# Side-chain changes in a minibinder against a MarR family regulator

The target is a MarR family transcriptional regulator from Oscillospiraceae.

Target sequence: MPEEGRTGEATKRLLDAMVQFRRLRDIPYRGKHPQSHECRHSDMMILFALKQLEPDFPEGVSIKELSRCLNLKSPTVTPAAYHLEKMDLVERSTDDRDRRINRIRLTEGGRRLLLAHRRRLAAHIHGLVLYLGAEKSLMLAELLDEAFRYEFGQIQQKNNLEAHHPGGL

Starting binder: PPGETIEELEKRLFKLAMQLVYQYFENPDFDEDSIERFFEETGVTSPEERFVILMYALGLLLAFLLGSPEAEERRRRRR

Predicted structure:
Amino acid sequence: MPEEGRTGEATKRLLDAMVQFRRLRDIPYRGKHPQSHECRHSDMMILFALKQLEPDFPEGVSIKELSRCLNLKSPTVTPAAYHLEKMDLVERSTDDRDRRINRIRLTEGGRRLLLAHRRRLAAHIHGLVLYLGAEKSLMLAELLDEAFRYEFGQIQQKNNLEAHHPGGL
Amino acid sequence: PPGETIEELEKRLFKLAMQLVYQYFENPDFDEDSIERFFEETGVTSPEERFVILMYALGLLLAFLLGSPEAEERRRRRR
């Protein structure tokens, strides 16, 4: 049998790491919060999406734009936005030019909730950095950056070949 | 898509990762078949794009789970 080199072992270990995504559903998500004052994880994702879309939509994000961003159907997004509005985490307004359009923006309460969430995440990451040490943590960050650069390069190389040979063979 | 900049590509793939993680949180029956259906429904066929989407999704999932009040409560109990 051919010997597996260090490259073959690294490939297998990376594939195994990617499969670990399934195990995450078993550990922290099982808790449900249907009537809690606490934001659901999916509600946090809507708030995060609104924050990320602010540069592109300073007047607020329409239901259609939010639906498209999260790959959700409008009948799903509208009740979720209403839920978040009742929690005072978002606010709705009608568009001045087209009153059929509702626009959604973060409130100060929504911004504070996102900040508190970021602070908890940062505290956890800081504990990991203290465990690994600064050198290993910085190396981990650089290796992740390099992996993304490689994949983007492969995508662009593929696009470049298609552009030079449209309708190729 | 042809003519897509790096910035446009990054935004598109990150948006898809957000969509995938949202489905994970909302669907108690989420499994490996759900991931394949997601890529089929969104038209993502490139292995390189799928890889980036899954890596972004893993980072998002960890961020949302680790920033939750439940995660902080567990850390406090260990102290």

Every structure and binding outcome here is a computational prediction, and none has been measured in an assay.

## The third helix and its neighbours

The first design changes binder Ala63 to Met and Leu65 to Gly, and the modelled interaction gets stronger. Near the end of helix 3, alanine meets target Leu121, while the longer methionine also reaches His117. In the following loop, glycine gives up leucine's packing against target His41. Either mutation could be responsible, and both enter the parent sequence, the best design so far and the basis for the next.

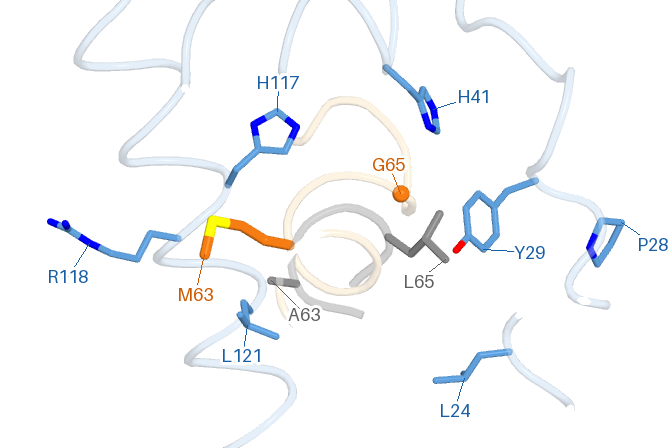
Binder Ala63 to Met and Leu65 to Gly, old side chains gray and new orange, with target residues including His41, His117 and Leu121 in blue. Throughout, dashed lines are the polar contacts of just the one model drawn; some don't hold up in repeat predictions, and the text doesn't count them.

With Tyr56 to Val and Leu66 to Glu, the binder is less likely to bind, by the model. Valine loses tyrosine's aromatic contact between helix 3 and target Phe148. The loop glutamate forms a salt bridge with target Arg120, and its backbone hydrogen bond moves from Arg120 to His41. The new charge pair may not repay the lost packing.

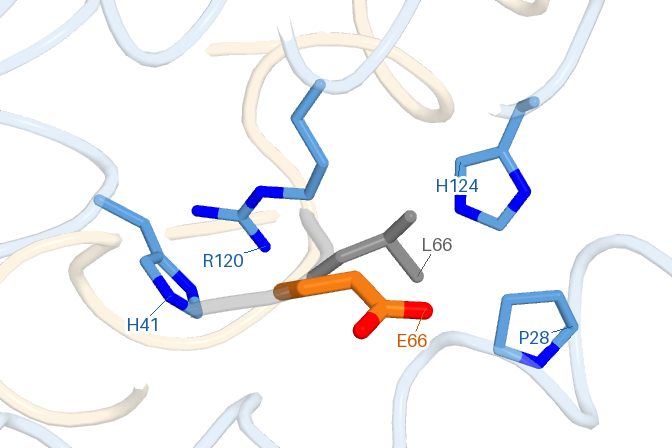
Binder Leu66 to Glu, with target Pro28, His41, Arg120 and His124.

Changing binder Glu26 to Asp and Phe64 to Gly makes the modelled interaction far weaker. The parent's Phe64 sits among target Met44, Met45, Phe48, Leu114 and His117, while Glu26 in helix 1 bonds to target Arg40 and Ser42. The mutant cannot be placed reliably. Emptying that largely hydrophobic pocket is the likelier cause, though the shorter acid may contribute.

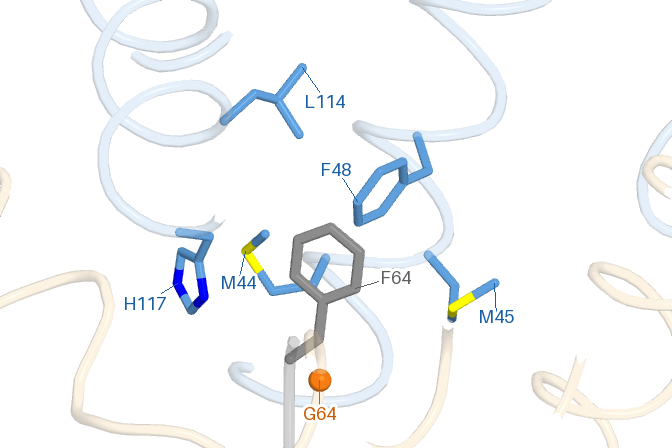
Binder Phe64 to Gly, with target Met44, Met45, Phe48, Leu114 and His117.

Binder Phe14 to Tyr with Glu48 to Met leaves predicted binding much less likely. In helix 1, tyrosine keeps the contact with target Phe48 but drops Gln52. In helix 3, methionine still lies against target Glu151, Gln154 and Ile155. It removes a close approach of like charges at Glu151 but sacrifices the salt bridge to Lys158. The damage could come from either position.

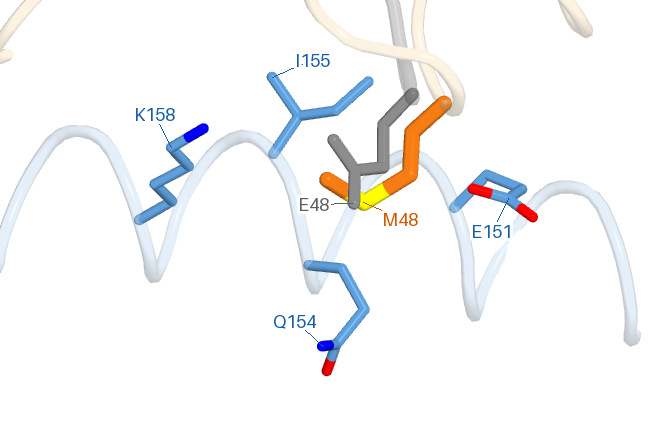
Binder Glu48 to Met, with target Glu151, Gln154, Ile155 and Lys158.

## Polar positions around the interface

Pairing binder Glu26 to Ala with Arg75 to Lys leaves the modelled interaction about the same. Alanine loses the salt bridge to target Arg40 and the hydrogen bond to Ser42, while the lysine in helix 4 only grazes target Tyr29. Those polar bonds look dispensable, which points further toward binder Phe64 in the earlier loss. Like other neutral mutations, these are not carried forward.

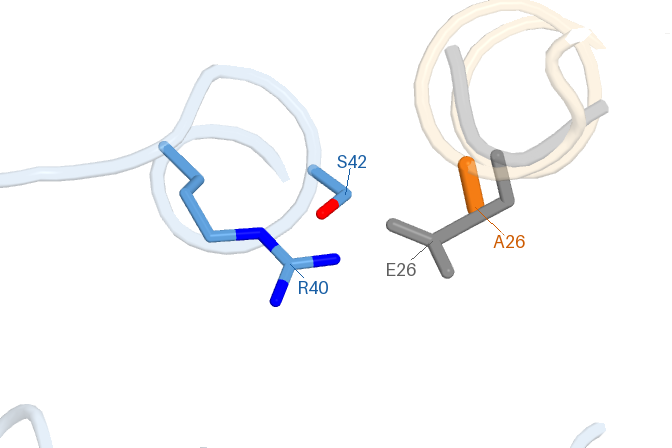
Binder Glu26 to Ala, with target Arg40 and Ser42.

Binder Arg75 to Trp alone makes no real difference to predicted binding. Neither side chain holds a lasting contact with the target, so the large ring apparently has nothing to offer here.

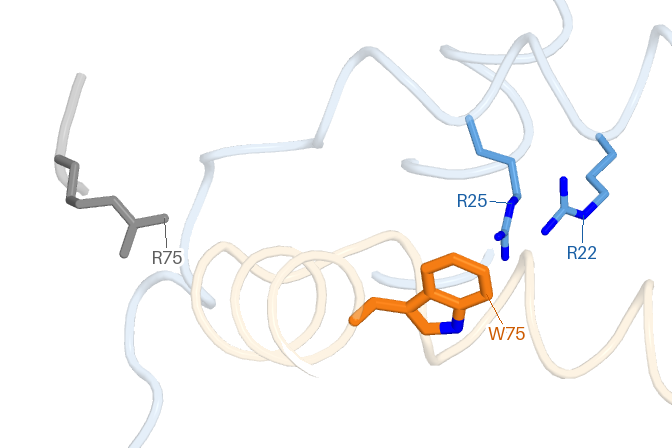
Binder Arg75 to Trp, with the old binder overlaid on the new pose and target Arg22 and Arg25 drawn.

When binder Glu10 goes to Leu, the model finds binding far less likely. This helix 1 glutamate rests against target Phe152, and the mutant has no dependable docking arrangement. Leucine might seem a natural partner for an aromatic ring, and the contacts do not explain the loss.

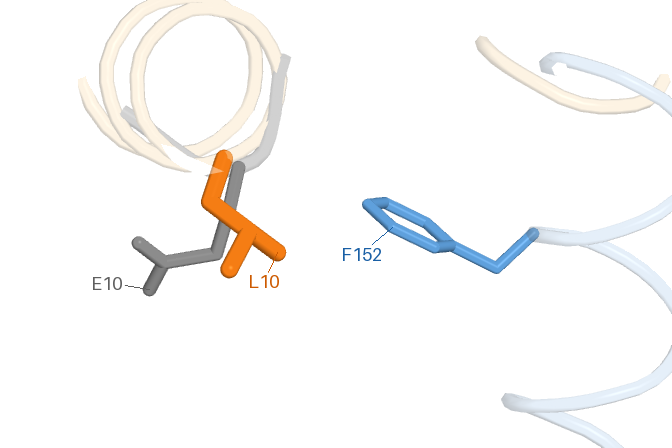
Binder Glu10 to Leu, with target Phe152.

Binder Ser68 to Asn leaves the modelled interaction essentially unchanged. The loop serine brushes target His117 and Arg120. Asparagine also approaches target Glu38, Cys39 and Leu113, but all these contacts remain glancing, probably too light to matter.

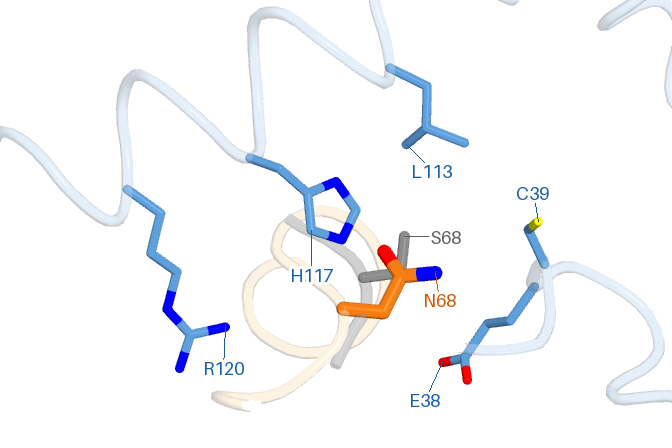
Binder Ser68 to Asn, with target Glu38, Cys39, Leu113, His117 and Arg120.

## The packing faces of the helices

The next design combines binder Tyr22 to Glu with Ala71 to Leu, and the modelled interaction gets much weaker. Tyr22 in helix 1 lies against target Ser42, Ile46 and Leu72, whereas glutamate meets Met45 and Leu72, bringing charge to a hydrophobic surface. In helix 4, where alanine had no stable partner, leucine reaches target Asp43, Met44, Met87 and Leu113. The binder also shifts, so these new contacts do not simply add to the old interface.

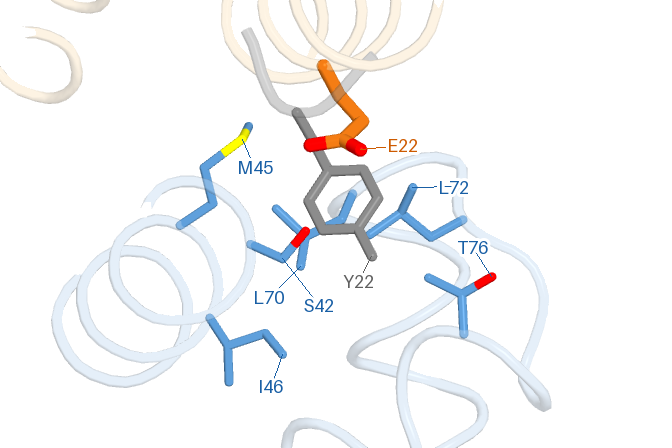
Binder Tyr22 to Glu, with target residues including Ser42, Met45, Ile46 and Leu72.

After Leu58 to Ala, the binder is about as likely to bind, by the model. This helix 3 position loses its contact with target Leu24, while binder Leu66 picks up target Leu121 and His124. The lost packing may be minor, or offset by that adjustment.

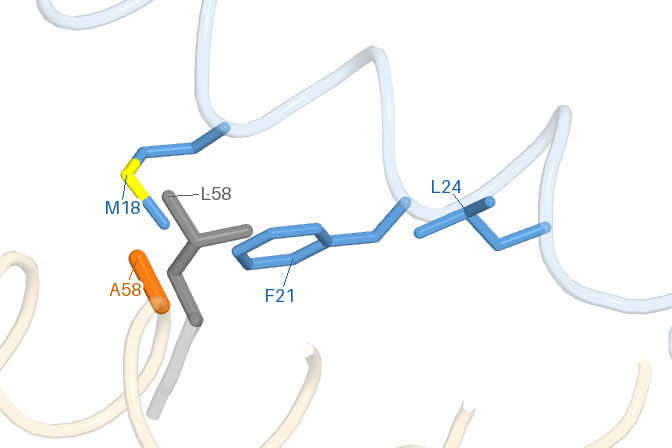
Binder Leu58 to Ala, with target Met18, Phe21 and Leu24.

Binder Thr5 to Ile with Phe25 to Tyr greatly weakens the modelled interaction. Position 5 loses a faint contact with target Gln156, and neighbouring Glu4 loses its backbone hydrogen bond to that residue. Tyr25 in helix 1 keeps target His41 and Met45 but loses Ser42. The added hydroxyl may fit poorly, although its effect cannot be separated from the isoleucine's.

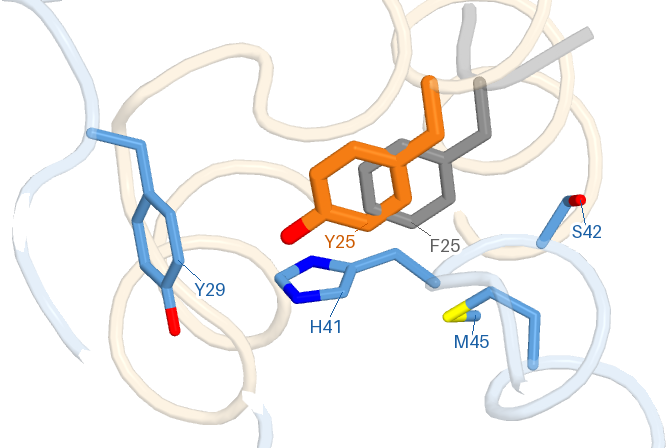
Binder Phe25 to Tyr, with target Tyr29, His41, Ser42 and Met45.

Mutating binder Val21 to Met and Phe51 to Tyr makes predicted binding far less likely. Both keep their target partners, Met45 and Glu151 respectively. Elsewhere, binder Phe14 and Met18 lose target Gln52, and binder Gln19 gains a hydrogen bond to target Asn71. The larger side chains may disturb the fit, but the contacts hardly explain so large a drop.

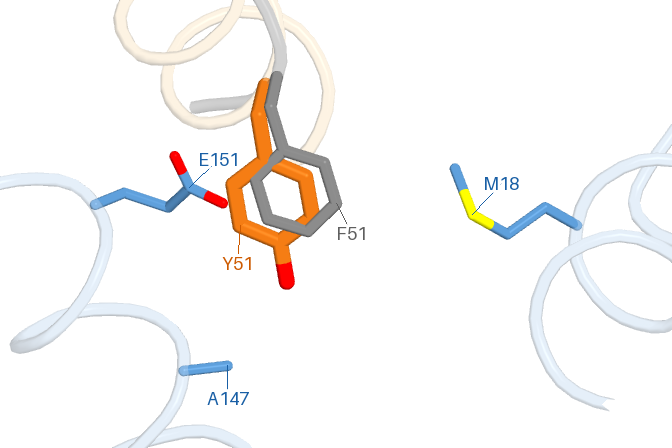
Binder Phe51 to Tyr, with target Met18, Ala147 and Glu151.

With binder Val21 to Leu and Pro69 to Glu, the modelled interaction gets weaker. Leucine retains target Met45, but glutamate loses proline's packing against target Ala116, His117 and Arg120. The binder shifts, and its Gly67 and Glu72 lose their bonds to target Arg120. The rigid proline may help position the start of helix 4, though extra bulk at position 21 is again a suspect.

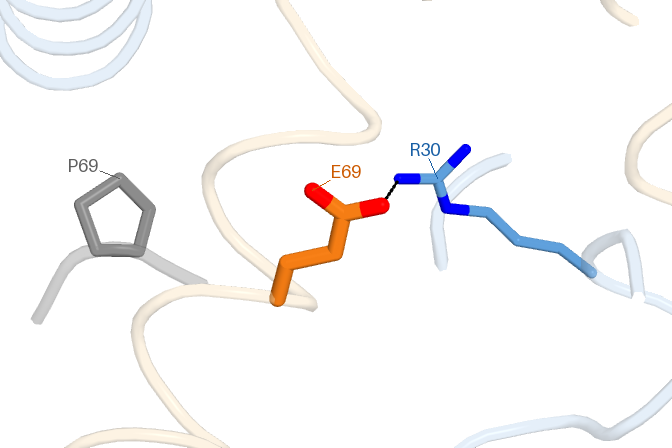
Binder Pro69 to Glu, with the old binder overlaid on the new pose and target Arg30 drawn.

Binder Phe14 to Leu strengthens the modelled interaction. Leucine keeps the ring's target partners, Phe48 and Gln52. Binder Met18 trades target Gln52 for Ala49, and binder Leu60 gains target Met45, suggesting that a smaller hydrophobic side chain lets its neighbours settle better. Leu14 joins Met63 and Gly65 in the parent sequence.

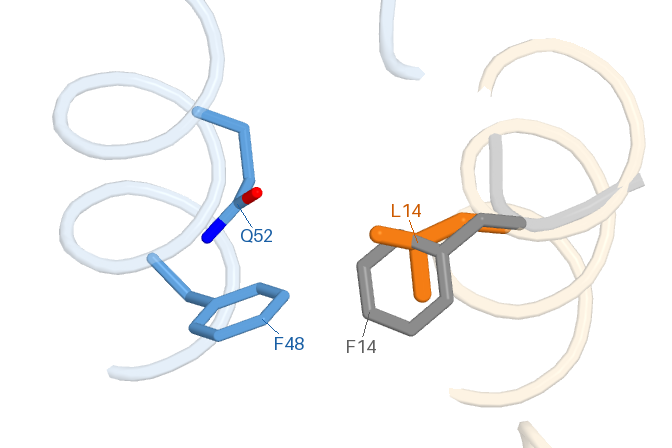
Binder Phe14 to Leu, with target Phe48 and Gln52.

## The first two helices and the end of the third

Changing binder Ser34 to Thr and Gly65 to Ile leaves predicted binding about level. Position 34 in helix 2 makes no persistent target contact either way, and isoleucine, like glycine, only skims target His41. Glycine therefore does not appear essential at position 65.

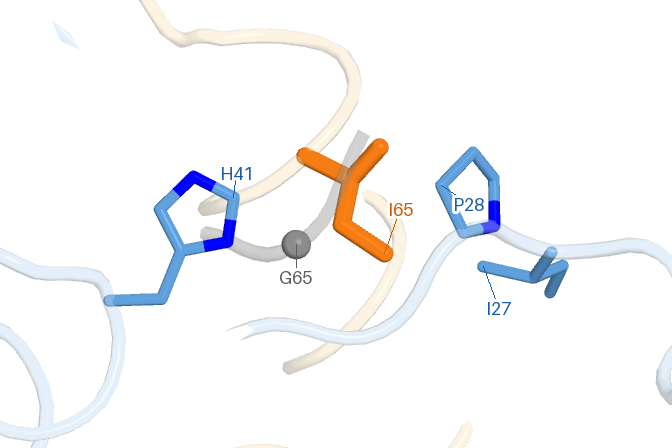
Binder Gly65 to Ile, with target Ile27, Pro28 and His41.

Binder Tyr22 to Glu, now alone, makes the design much less likely to bind, by the model. Without the ring against target Ser42, Ile46 and Leu72, no reliable complex emerges. This mutation is thus sufficient for a large loss, probably because it replaces broad aromatic packing with a charge that is costly to bury.

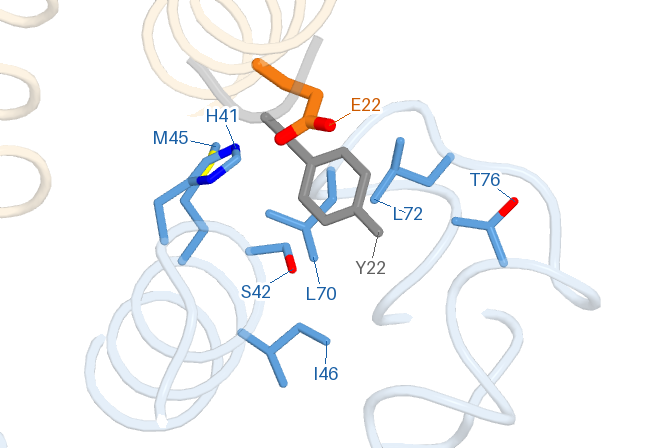
Binder Tyr22 to Glu, with target residues including His41, Ser42, Ile46 and Leu72.

Binder Lys15 to Phe with Gly59 to Leu leaves the modelled interaction much as it was. Lysine contacts target Cys69, and phenylalanine adds Ala49, Gln52 and Leu53. Leu59 turns a light touch on target Leu121 into packing. However, binder Leu58 and Leu60 lose target Phe21 and Met45 respectively, so gains and losses may cancel.

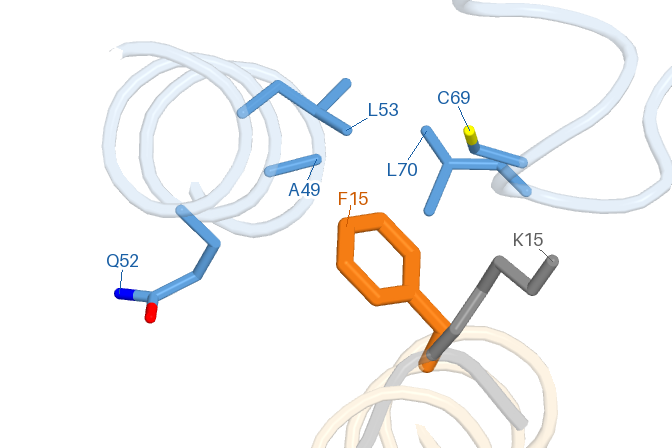
Binder Lys15 to Phe, with target Ala49, Gln52, Leu53, Cys69 and Leu70.

Taking binder Leu13 to His sharply weakens the modelled interaction. Both residues only graze target Phe152 and Ile155, but binder Leu9 loses Phe152, while new contacts form around target Arg25. Leucine may support the binder's own packing in a way the more polar histidine cannot, though the contacts do not establish this.

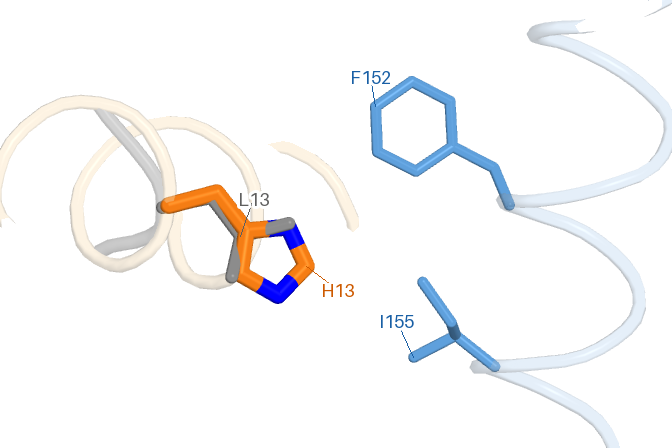
Binder Leu13 to His, with target Phe152 and Ile155.

## The whole interface

The best design carries Phe14 to Leu, Ala63 to Met and Leu65 to Gly. Its interface is predicted with confidence, and its modelled interaction is stronger than the starting binder's.

Final binder: PPGETIEELEKRLLKLAMQLVYQYFENPDFDEDSIERFFEETGVTSPEERFVILMYALGLLLMFGLGSPEAEERRRRRR

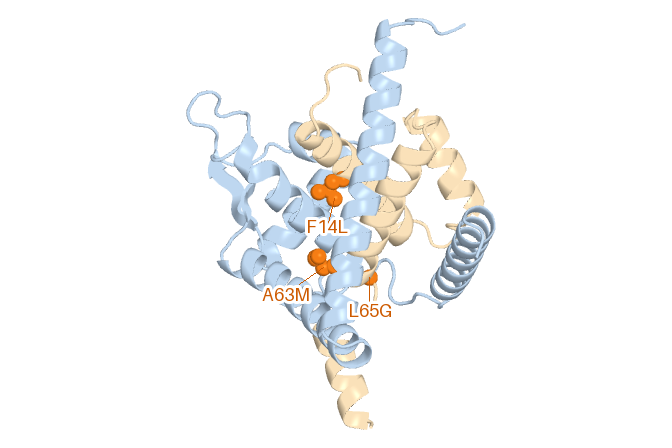
The final complex, target pale blue and binder pale orange, with side chains that differ from the start as orange spheres.

The predictions favor a closely fitted hydrophobic face around target Met45 and Phe48. On binder helix 1, that means leucine over phenylalanine at 14 and tyrosine over an acid at 22, alongside Met18, Val21 and Phe25. On helix 3, they favor keeping aromatic Phe64 in its pocket, Tyr56 against target Phe148, and Met63 against target His117, Arg118 and Leu121, although these preferences come from paired mutations. The same caution applies to binder Pro69 and to the salt bridge from binder Glu48 to target Lys158.

The predictions also favor retaining binder Glu10 and Leu13, where leucine and histidine respectively are very costly. Less certainly, they argue against adding hydroxyls to the binder's rings at 14, 25 and 51, or bulk at 21. Binder positions 15, 26, 34, 58, 59, 65, 68 and 75 each tolerate some change, but extra contacts there bring no clear predicted gain.